# Fitting a minibinder to septicolysin

A surface that mixes nonpolar and charged side chains poses two problems at once: a binder must cover the hydrocarbon without stranding a charge or meeting it with one of the same sign. This site on septicolysin from Brachyspira was such a surface, with isoleucines and leucines set among glutamates and lysines. The binder was a 92-residue miniprotein.

Target sequence: MKLGEALLKKDEYVKKIDNLKKRVKNNVVMKEDNENNEDPNDLIKEYIETNNELSDLIMKINNKENTTRLEIGISISEAINIKDKLTREIDIYKSILKEVNSKDFRTAKNELKMKVLINVKDIQNEFDKLSKALNDIDIMIQSANWNTDL

Starting binder: MKFSFPGSALARFTPEDLIRELEEIARAMGMSPEELLREFERSVDDPSRFAELMRRAEDGASEEMREALYVIYLSGDMPELVEYLRELLRER

In silico complex, binder last:
């Protein structure tokens, strides 16, 4: 199984566990005349079995991500951390640029003028550079997910 | 927030921190700081050389500096970093 397939299976287990939780909650207390029962004891057993399988899969995924290195020498685990950090930093720069572009600097009718308190050119440049870094690392992670055997 | 080169990747480092980090990496690899900067310069457009360099640098590099170097490499800023660090070394 490829690491990418394992990550999809993990997502399926997470969704199954969420579904089983809802079904358990709906079936632990019922009126006597309810004819469409799921046995909550069977649901709990399936939940526990599914959770054990999910835990085993997560452990295998984590171990593989920690030991597999990308072309530039970083592990998949370290690369994911950098991707997440870049995503958050890019988000604030994107929000800043959107806010600056949404202001109406054309009106001189207000008693107080609008003032930009940051260097827009520097923010744009940093946004562009980090967006390139994010795209490149994301491509490497995706390639590794489909070229790495779990 | 003022962004000048070297940019946000190095925001947590003072110039003194950067020189100390460079010296620790160079010492761990058995080379001078200037030799290390030439190696980083040679790694531009050569991911395999960069990977080998980072592997050799691992024992001397802080986690924070390693992360910064990966981001700088991915963003295409390695030549600018090398030149900035050369200038800092001249000023000592």
């Amino acid at each position: 199984m490829k690491l990418g397939e394992a990550l999809l299976k993990k997502d399926e287990y997470v969704k199954k566990i969420d579904n089983l939780k809802k079904r358990v909650k709906n079936n632990v207390v019922m009126k006597e005349d309810n004819e469409n029962n799921e046995d909550p004891n069977d649901l709990i057993k399936e939940y526990i079995e599914t959770n054990n399988e999910l835990s085993d899969l997560i452990m295998k995924i984590n171990n593989k991500e920690n030991t597999t290195r990308l072309e530039i020498g970083i592990s998949i685990s370290e690369a994911i951390n950098i991707k997440d950090k870049l995503t958050r930093e890019i988000d604030i720069y994107k929000s800043i640029l959107k806010e600056v572009n949404s202001k109406d600097f054309r009106t001189a009718k207000n008693e107080l003028k609008m003032k930009v308190l940051i260097n827009v050119k520097d923010i744009q440049n940093e946004f562009d550079k980090l967006s390139k870094a994010l795209n490149d690392i994301d491509i490497m992670i995706q390639s590794a997910n489909w070229n790495t055997d779990l | 927030m003022k962004f000048s080169f070297p940019g946000s990747a190095l925001a947590r480092f003072t110039p003194e921190d950067l020189i100390r980090e460079l010296e620790e990496i160079a010492r761990a690899m058995g080379m001078s700081p200037e030799e290390l900067l030439r190696e980083f310069e040679r790694s531009v457009d050569d991911p395999s050389r960069f990977a080998e360099l980072m592997r050799r640098a691992e024992d001397g590099a802080s986690e924070e500096m390693r992360e910064a170097l990966y981001v700088i490499y991915l963003s295409g800023d390695m030549p600018e970093l090398v030149e900035y660090l050369r200038e800092l070394l001249r000023e000592r």

All structures and binding effects described here, however plausible, were computed rather than measured. Each candidate carried several replacements in the binder and was compared with the parent, the best design up to that point.

## The target loop and the binder's N-terminal loop

The first candidate combined P47R and V71I, and interaction with the target was predicted to be favoured. In binder helix 3, P47 had rested against target E71. The longer arginine formed a salt bridge with that glutamate and also reached target I72 and M140. In helix 4, I71 packed against target L86, which valine had only grazed, although binder Y73 lost its packing on target I72. Either added reach could have helped, and both replacements were carried forward.

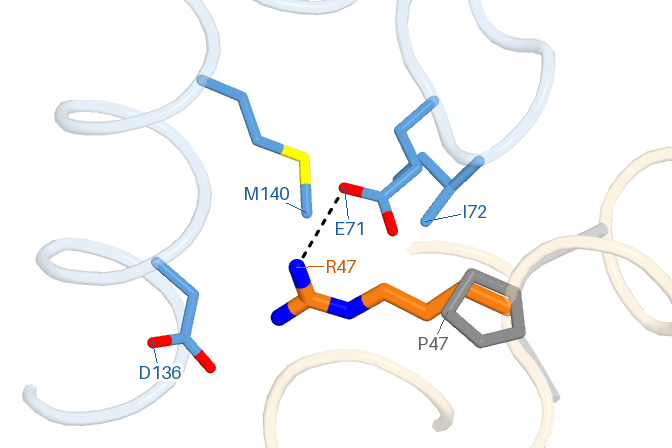
P47R beside target E71, I72, D136 and M140, with the old side chain in gray, the new one in orange and target residues in blue. Throughout, dashed lines are the polar contacts of just the one model drawn; a bond that most other predictions lack is treated as absent in the text.

With S4A and D59A, the binder was expected to bind about as avidly as the parent. S4, in the N-terminal loop, had merely brushed target D122, and D59 in helix 3 had no lasting contact. Neither alanine engaged the target, so little seemed to be at stake. The parent was retained.

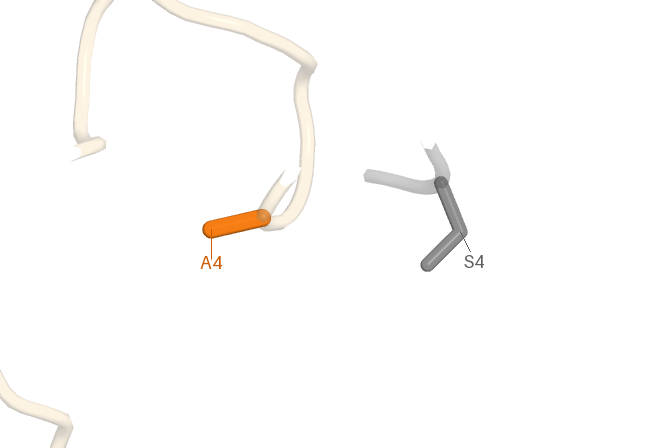
S4A, with the old binder laid onto the new pose and no target residue near enough to be drawn.

The S8V, Y70K and E80P candidate looked like a far worse binder in the prediction. Binder S8 had hydrogen-bonded to target E89 and E126, Y70 had covered target I72 and I74, and E80 had made no stable contact. No reliable pose emerged, so the explanation rested on chemistry alone: valine lacks a hydroxyl, lysine brought charge to a nonpolar patch, and proline may have disturbed helix 5.

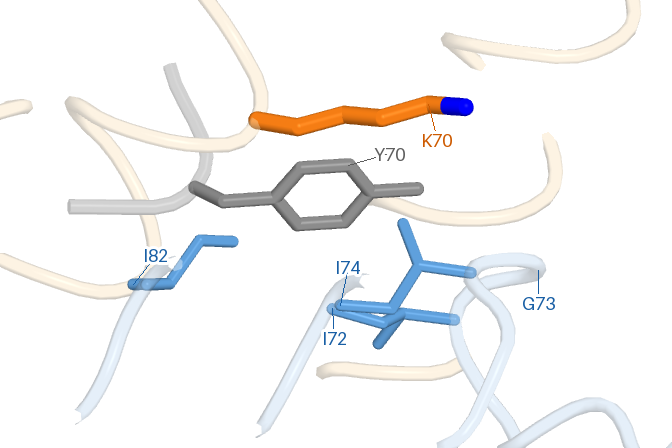
Y70K with target I72, G73, I74 and I82.

## Helix 4 and the flanking charges

For E63M, Y70V and Y73F, all in helix 4, the computed comparison with the parent came out better. Binder E63 had sat near target E78, and methionine removed that like-charge pairing without adding a steady contact. V70 packed on target I74 and I82, where tyrosine had covered I72 and I74. Position 73 still only skimmed target I72, and binder F3 lost its packing on target Y93, D122 and I123. Reduced repulsion and a good nonpolar fit were both plausible causes. This candidate became the parent.

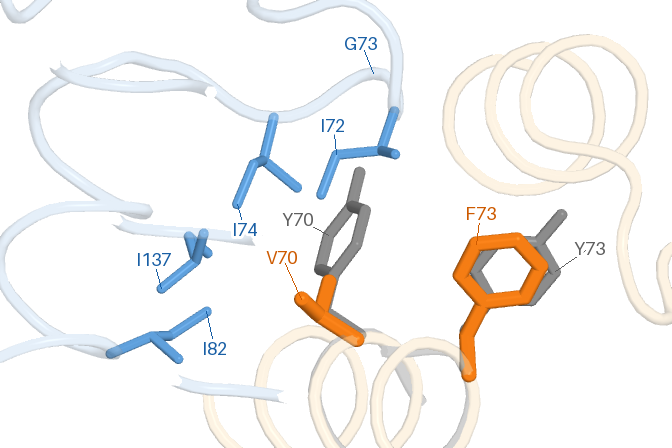
Y70V and Y73F with target I72, G73, I74, I82 and I137.

Under R47I, R66Q and D77N, interaction was predicted to be disfavoured. The parent's R47, R66 and D77 had formed salt bridges with target E71, E78 and K129, respectively, and all were lost. I47 still packed on target E71 and I72 but no longer reached M140, Q66 hardly met E78, and N77 kept a hydrogen bond to K129. Neutral side chains apparently could not replace the charge pairs as a group, even though R66's unfavourable proximity to target R69 was relieved.

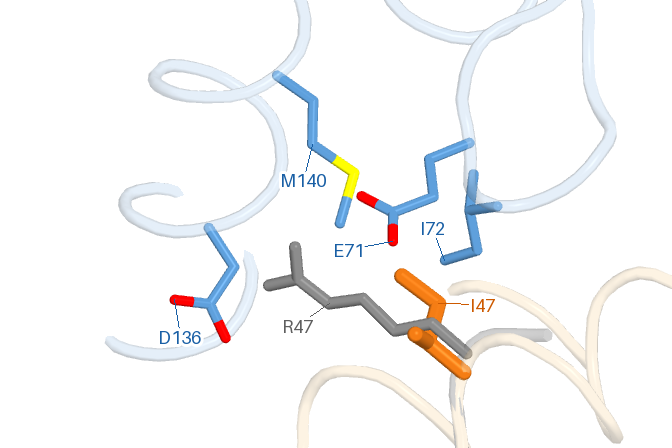
R47I with target E71, I72, D136 and M140.

A binder bearing E58L, I71R and D77S was expected to bind far less avidly than the parent. Leucine in helix 3 traded E58's salt bridge with target R69 for packing on target I72, and serine gave up the bridge to target K129. R71 paired with target E89 but lay close to K85, in a place where isoleucine had packed on I82 and L86. The pose shifted, and binder S8 and R47 lost contacts. One new salt bridge evidently did not offset the wider disruption.

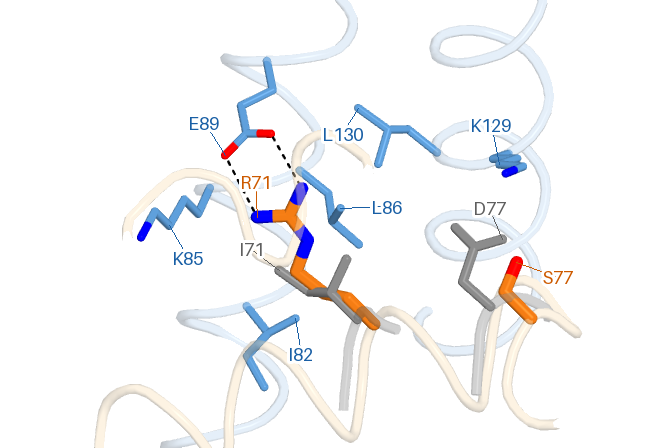
I71R and D77S with target I82, K85, L86, E89, K129 and L130.

The G7E and S75G variant was modelled as a worse binder. Loop residue G7 had lightly touched target E126, whereas glutamate made no steady contact, and the neighbouring binder S8 lost its hydrogen bond to target E89. In helix 4, glycine only brushed target K129 and A133, where serine had packed on K129. An added carboxylate near an acidic patch may have unsettled the loop, but this pair could not separate the two effects.

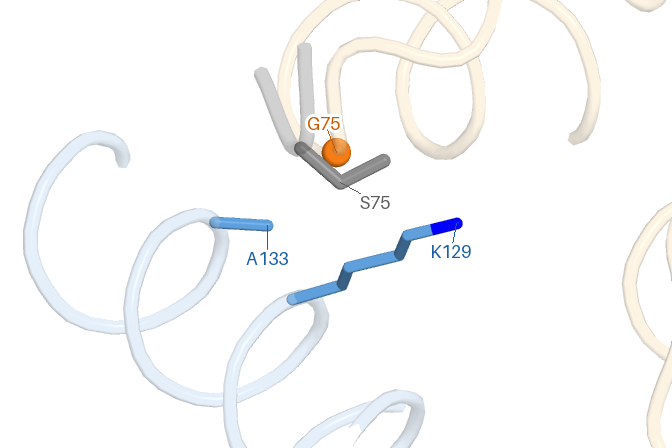
S75G with target K129 and A133.

## Helix 3 against the target loop

For F50V and A51P, the predicted result was far worse than the parent. Both binder positions had packed on target I72. Valine kept that contact with a smaller surface, while proline moved to target E71, and binder R47 lost its hold on both residues. Proline cannot donate a backbone hydrogen bond, so distortion of helix 3 was a reasonable suspicion.

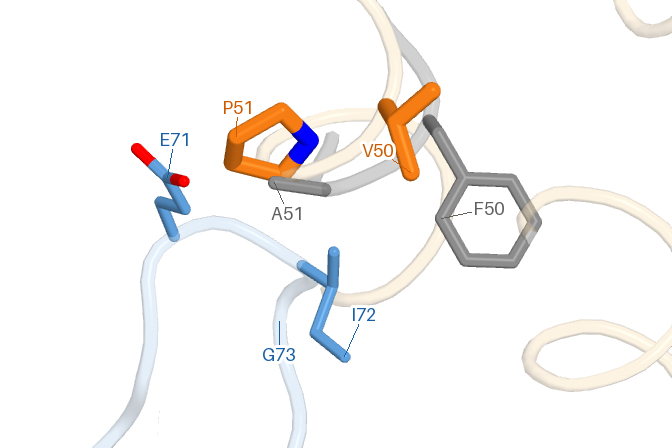
A51P and F50V with target E71, I72 and G73.

With F3H, D17E and A51G, interaction was predicted to be favoured. Position 3 in the loop and position 17 in helix 1 made no steady target contact before or after. Glycine exchanged A51's packing on target I72 for glancing contacts with E71, I72 and G73. Binder R55 gained packing on target R69, while R47 lost its bridge to target E71. Removing a methyl group may have let helix 3 settle differently, but the contacts did not clearly explain the gain. All three replacements entered the parent.

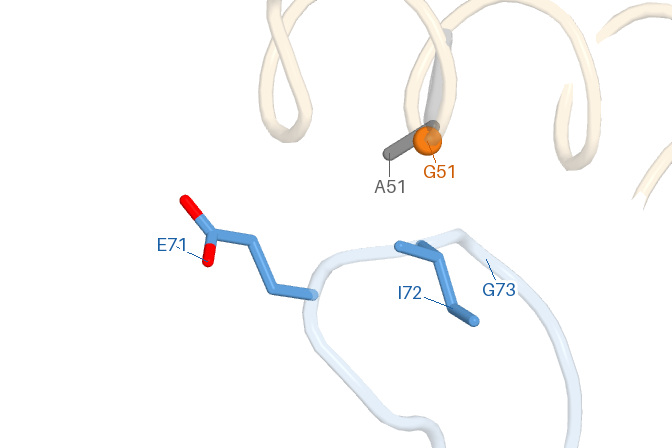
A51G with target E71, I72 and G73.

The binder carrying F50Y, E58N and E67M was expected to bind far less avidly than this new parent. Y50 still packed on target I72, though with an added hydroxyl to accommodate. N58 lost the salt bridge to target R69. In helix 4, E67 had packed on target I82 and K85 while pairing with the lysine's charge, and methionine kept only the I82 contact. The two missing salt bridges offered a likely explanation, alongside the lost hydrogen bond between binder S8 and target E89.

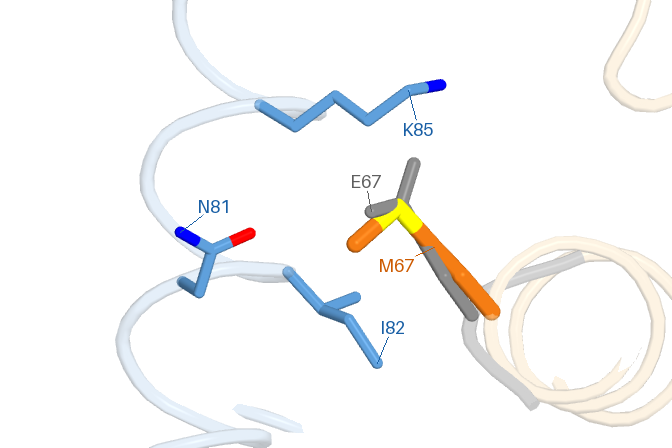
E67M with target N81, I82 and K85.

## The lysine-bearing helices and target R69

The M31V and S75G variant looked neither better nor worse in the prediction, and the parent stood. Binder loop position 31 had no stable target contact with either side chain. S75 now only skimmed target K129, L130 and A133, so glycine gave up little. This tolerance pointed to G7E as the likelier cause of the earlier decline, although the parent had since changed.

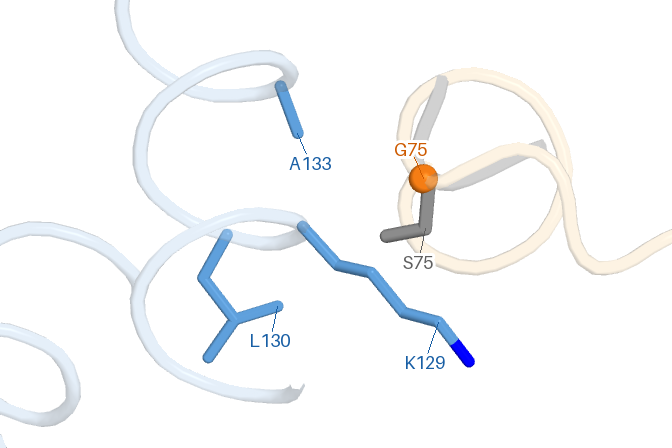
S75G with target K129, L130 and A133.

For R55D, E58D and E67V, the computed comparison was worse. D55 formed a salt bridge with target R69, on which arginine had packed, but the shortened D58 lost its own bridge to that residue. V67 kept the packing on target I82 and K85 without the charge pair. Binder R47 also lost the bridge it made to target D136 in this parent. The result suggested that the reach and placement of an acid mattered along with its charge.

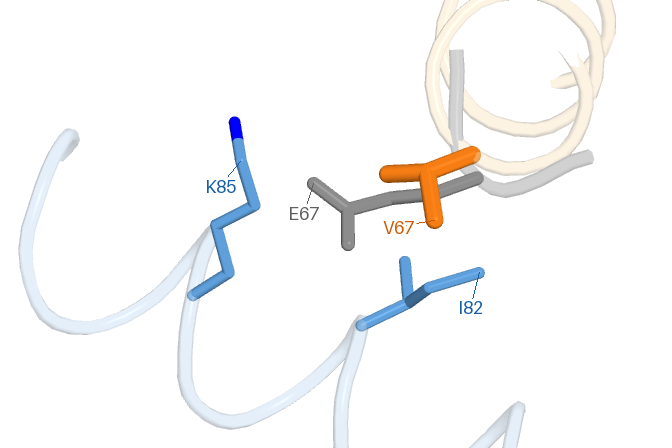
E67V with target I82 and K85.

Under G51Q, M54I and L74Q, interaction was predicted to be strongly disfavoured. Q51 packed on target E71 and I72, and I54 touched target G73 as methionine had. Binder R47 switched its salt bridge from target D136 to E71, and R55 left target R69. In helix 4, Q74 kept leucine's contacts with target A133 and I137 and added a backbone hydrogen bond to K132. Despite the added contacts, crowding at position 51 or an amide on a nonpolar patch may have been costly.

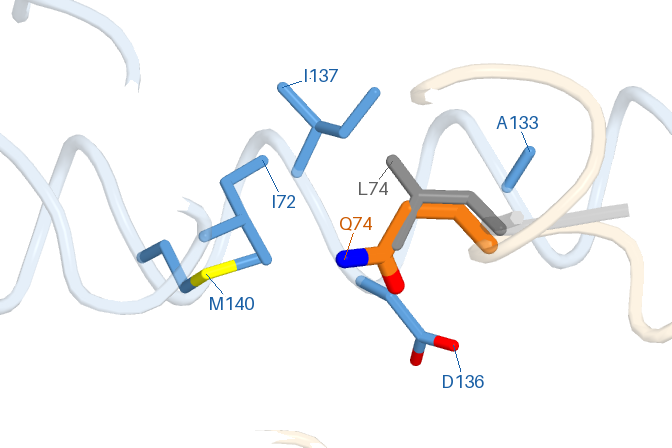
L74Q with target I72, A133, D136, I137 and M140.

## Side-chain size along helices 3 and 4

With F50A, R55L and S75V, the binder was expected to bind far less avidly than the parent. Alanine scarcely reached target I72, where phenylalanine had packed, and binder R47 also lost contact with it. L55 packed on target R69 and G73. V75 packed on target K129, but binder D77 no longer did. Uncovering I72 was a plausible cause, though no variant isolated it.

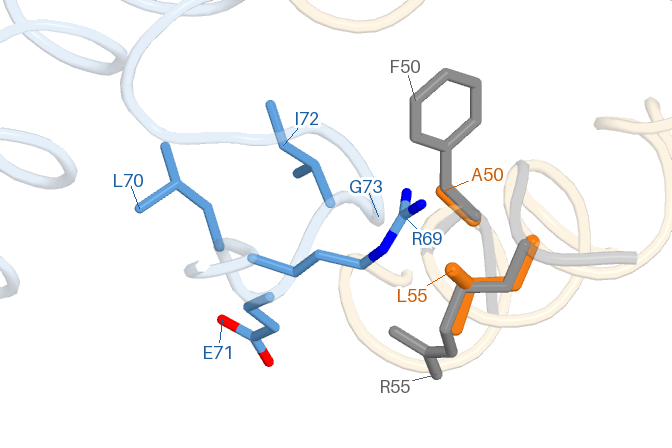
R55L and F50A with target R69, L70, E71, I72 and G73.

The R47P and S75G variant looked about equal to the parent in the prediction and was not adopted. Restoring proline removed the contacts with target I72, M140 and D136, leaving packing on E71, while binder S48 gained a hydrogen bond to that glutamate. G75 again only brushed target K129 and A133. Arginine therefore seemed dispensable in this background, a caution against crediting it alone for the first candidate's gain.

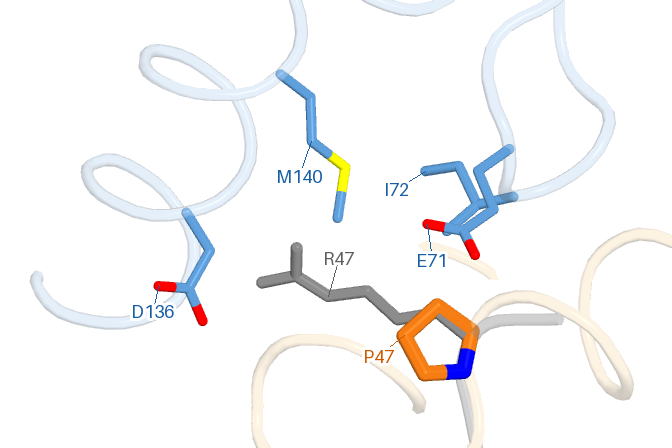
R47P with target E71, I72, D136 and M140.

For M54H, E58Y and E67Y, the predicted result was worse than the parent. H54 only grazed the target loop, where methionine had packed on G73. Both tyrosines packed on target E78, with Y58 hydrogen-bonding to it and Y67 hydrogen-bonding to target N81. However, the salt bridges to target R69 and K85 disappeared, as did the one between binder R66 and target E78. The new aromatic contacts apparently did not compensate.

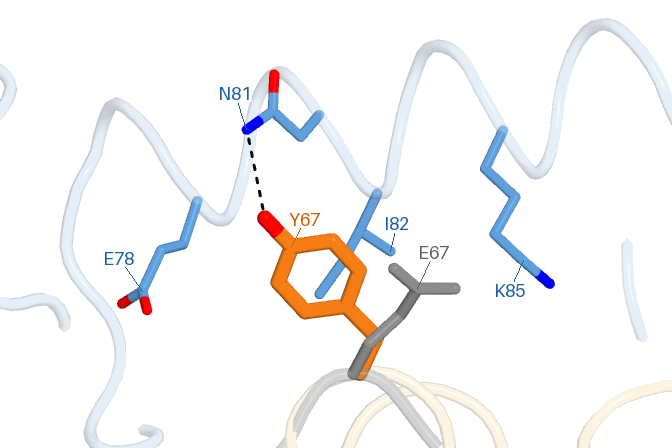
E67Y with target E78, N81, I82 and K85.

## What the site asked of a binder

The best design carried F3H, D17E, P47R, A51G, E63M, Y70V, V71I and Y73F. It was predicted to bind far better than the starting design, with a confidently modelled interface.

Best binder: MKHSFPGSALARFTPEELIRELEEIARAMGMSPEELLREFERSVDDRSRFGELMRRAEDGASMEMREALVIIFLSGDMPELVEYLRELLRER

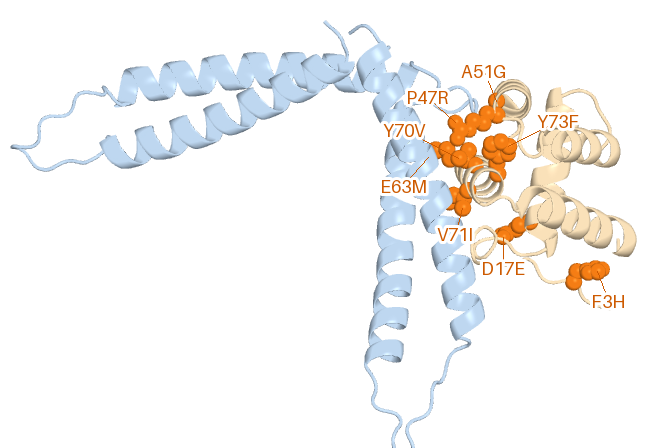
The whole final complex, with the target in pale blue, the binder in pale orange and side chains that differ from the start as orange spheres.

Because replacements came in groups, the preferences at single positions remained inferences. The predictions favoured a nonpolar centre: binder F50 on target I72, M54 on G73, V70 on I74 and I82, I71 on I82 and L86, and L74 on A133 and I137. Every candidate that altered F50 fared far worse, and position 51 appeared to suit a very small residue.

Around that centre, they favoured complementary charges with sufficient reach: binder E58 for target R69, R66 for E78, E67 for K85 and D77 for K129, with the hydroxyl of binder S8 directed at target E89. Binder positions 47 and 75 were more forgiving, accepting proline and glycine respectively.

The predictions argued against charged or amide side chains at binder positions 70, 71 and 74, proline or bulk at 51, acids at 7 and 63 near the target's glutamates, and giving up the flanking salt bridges for extra packing.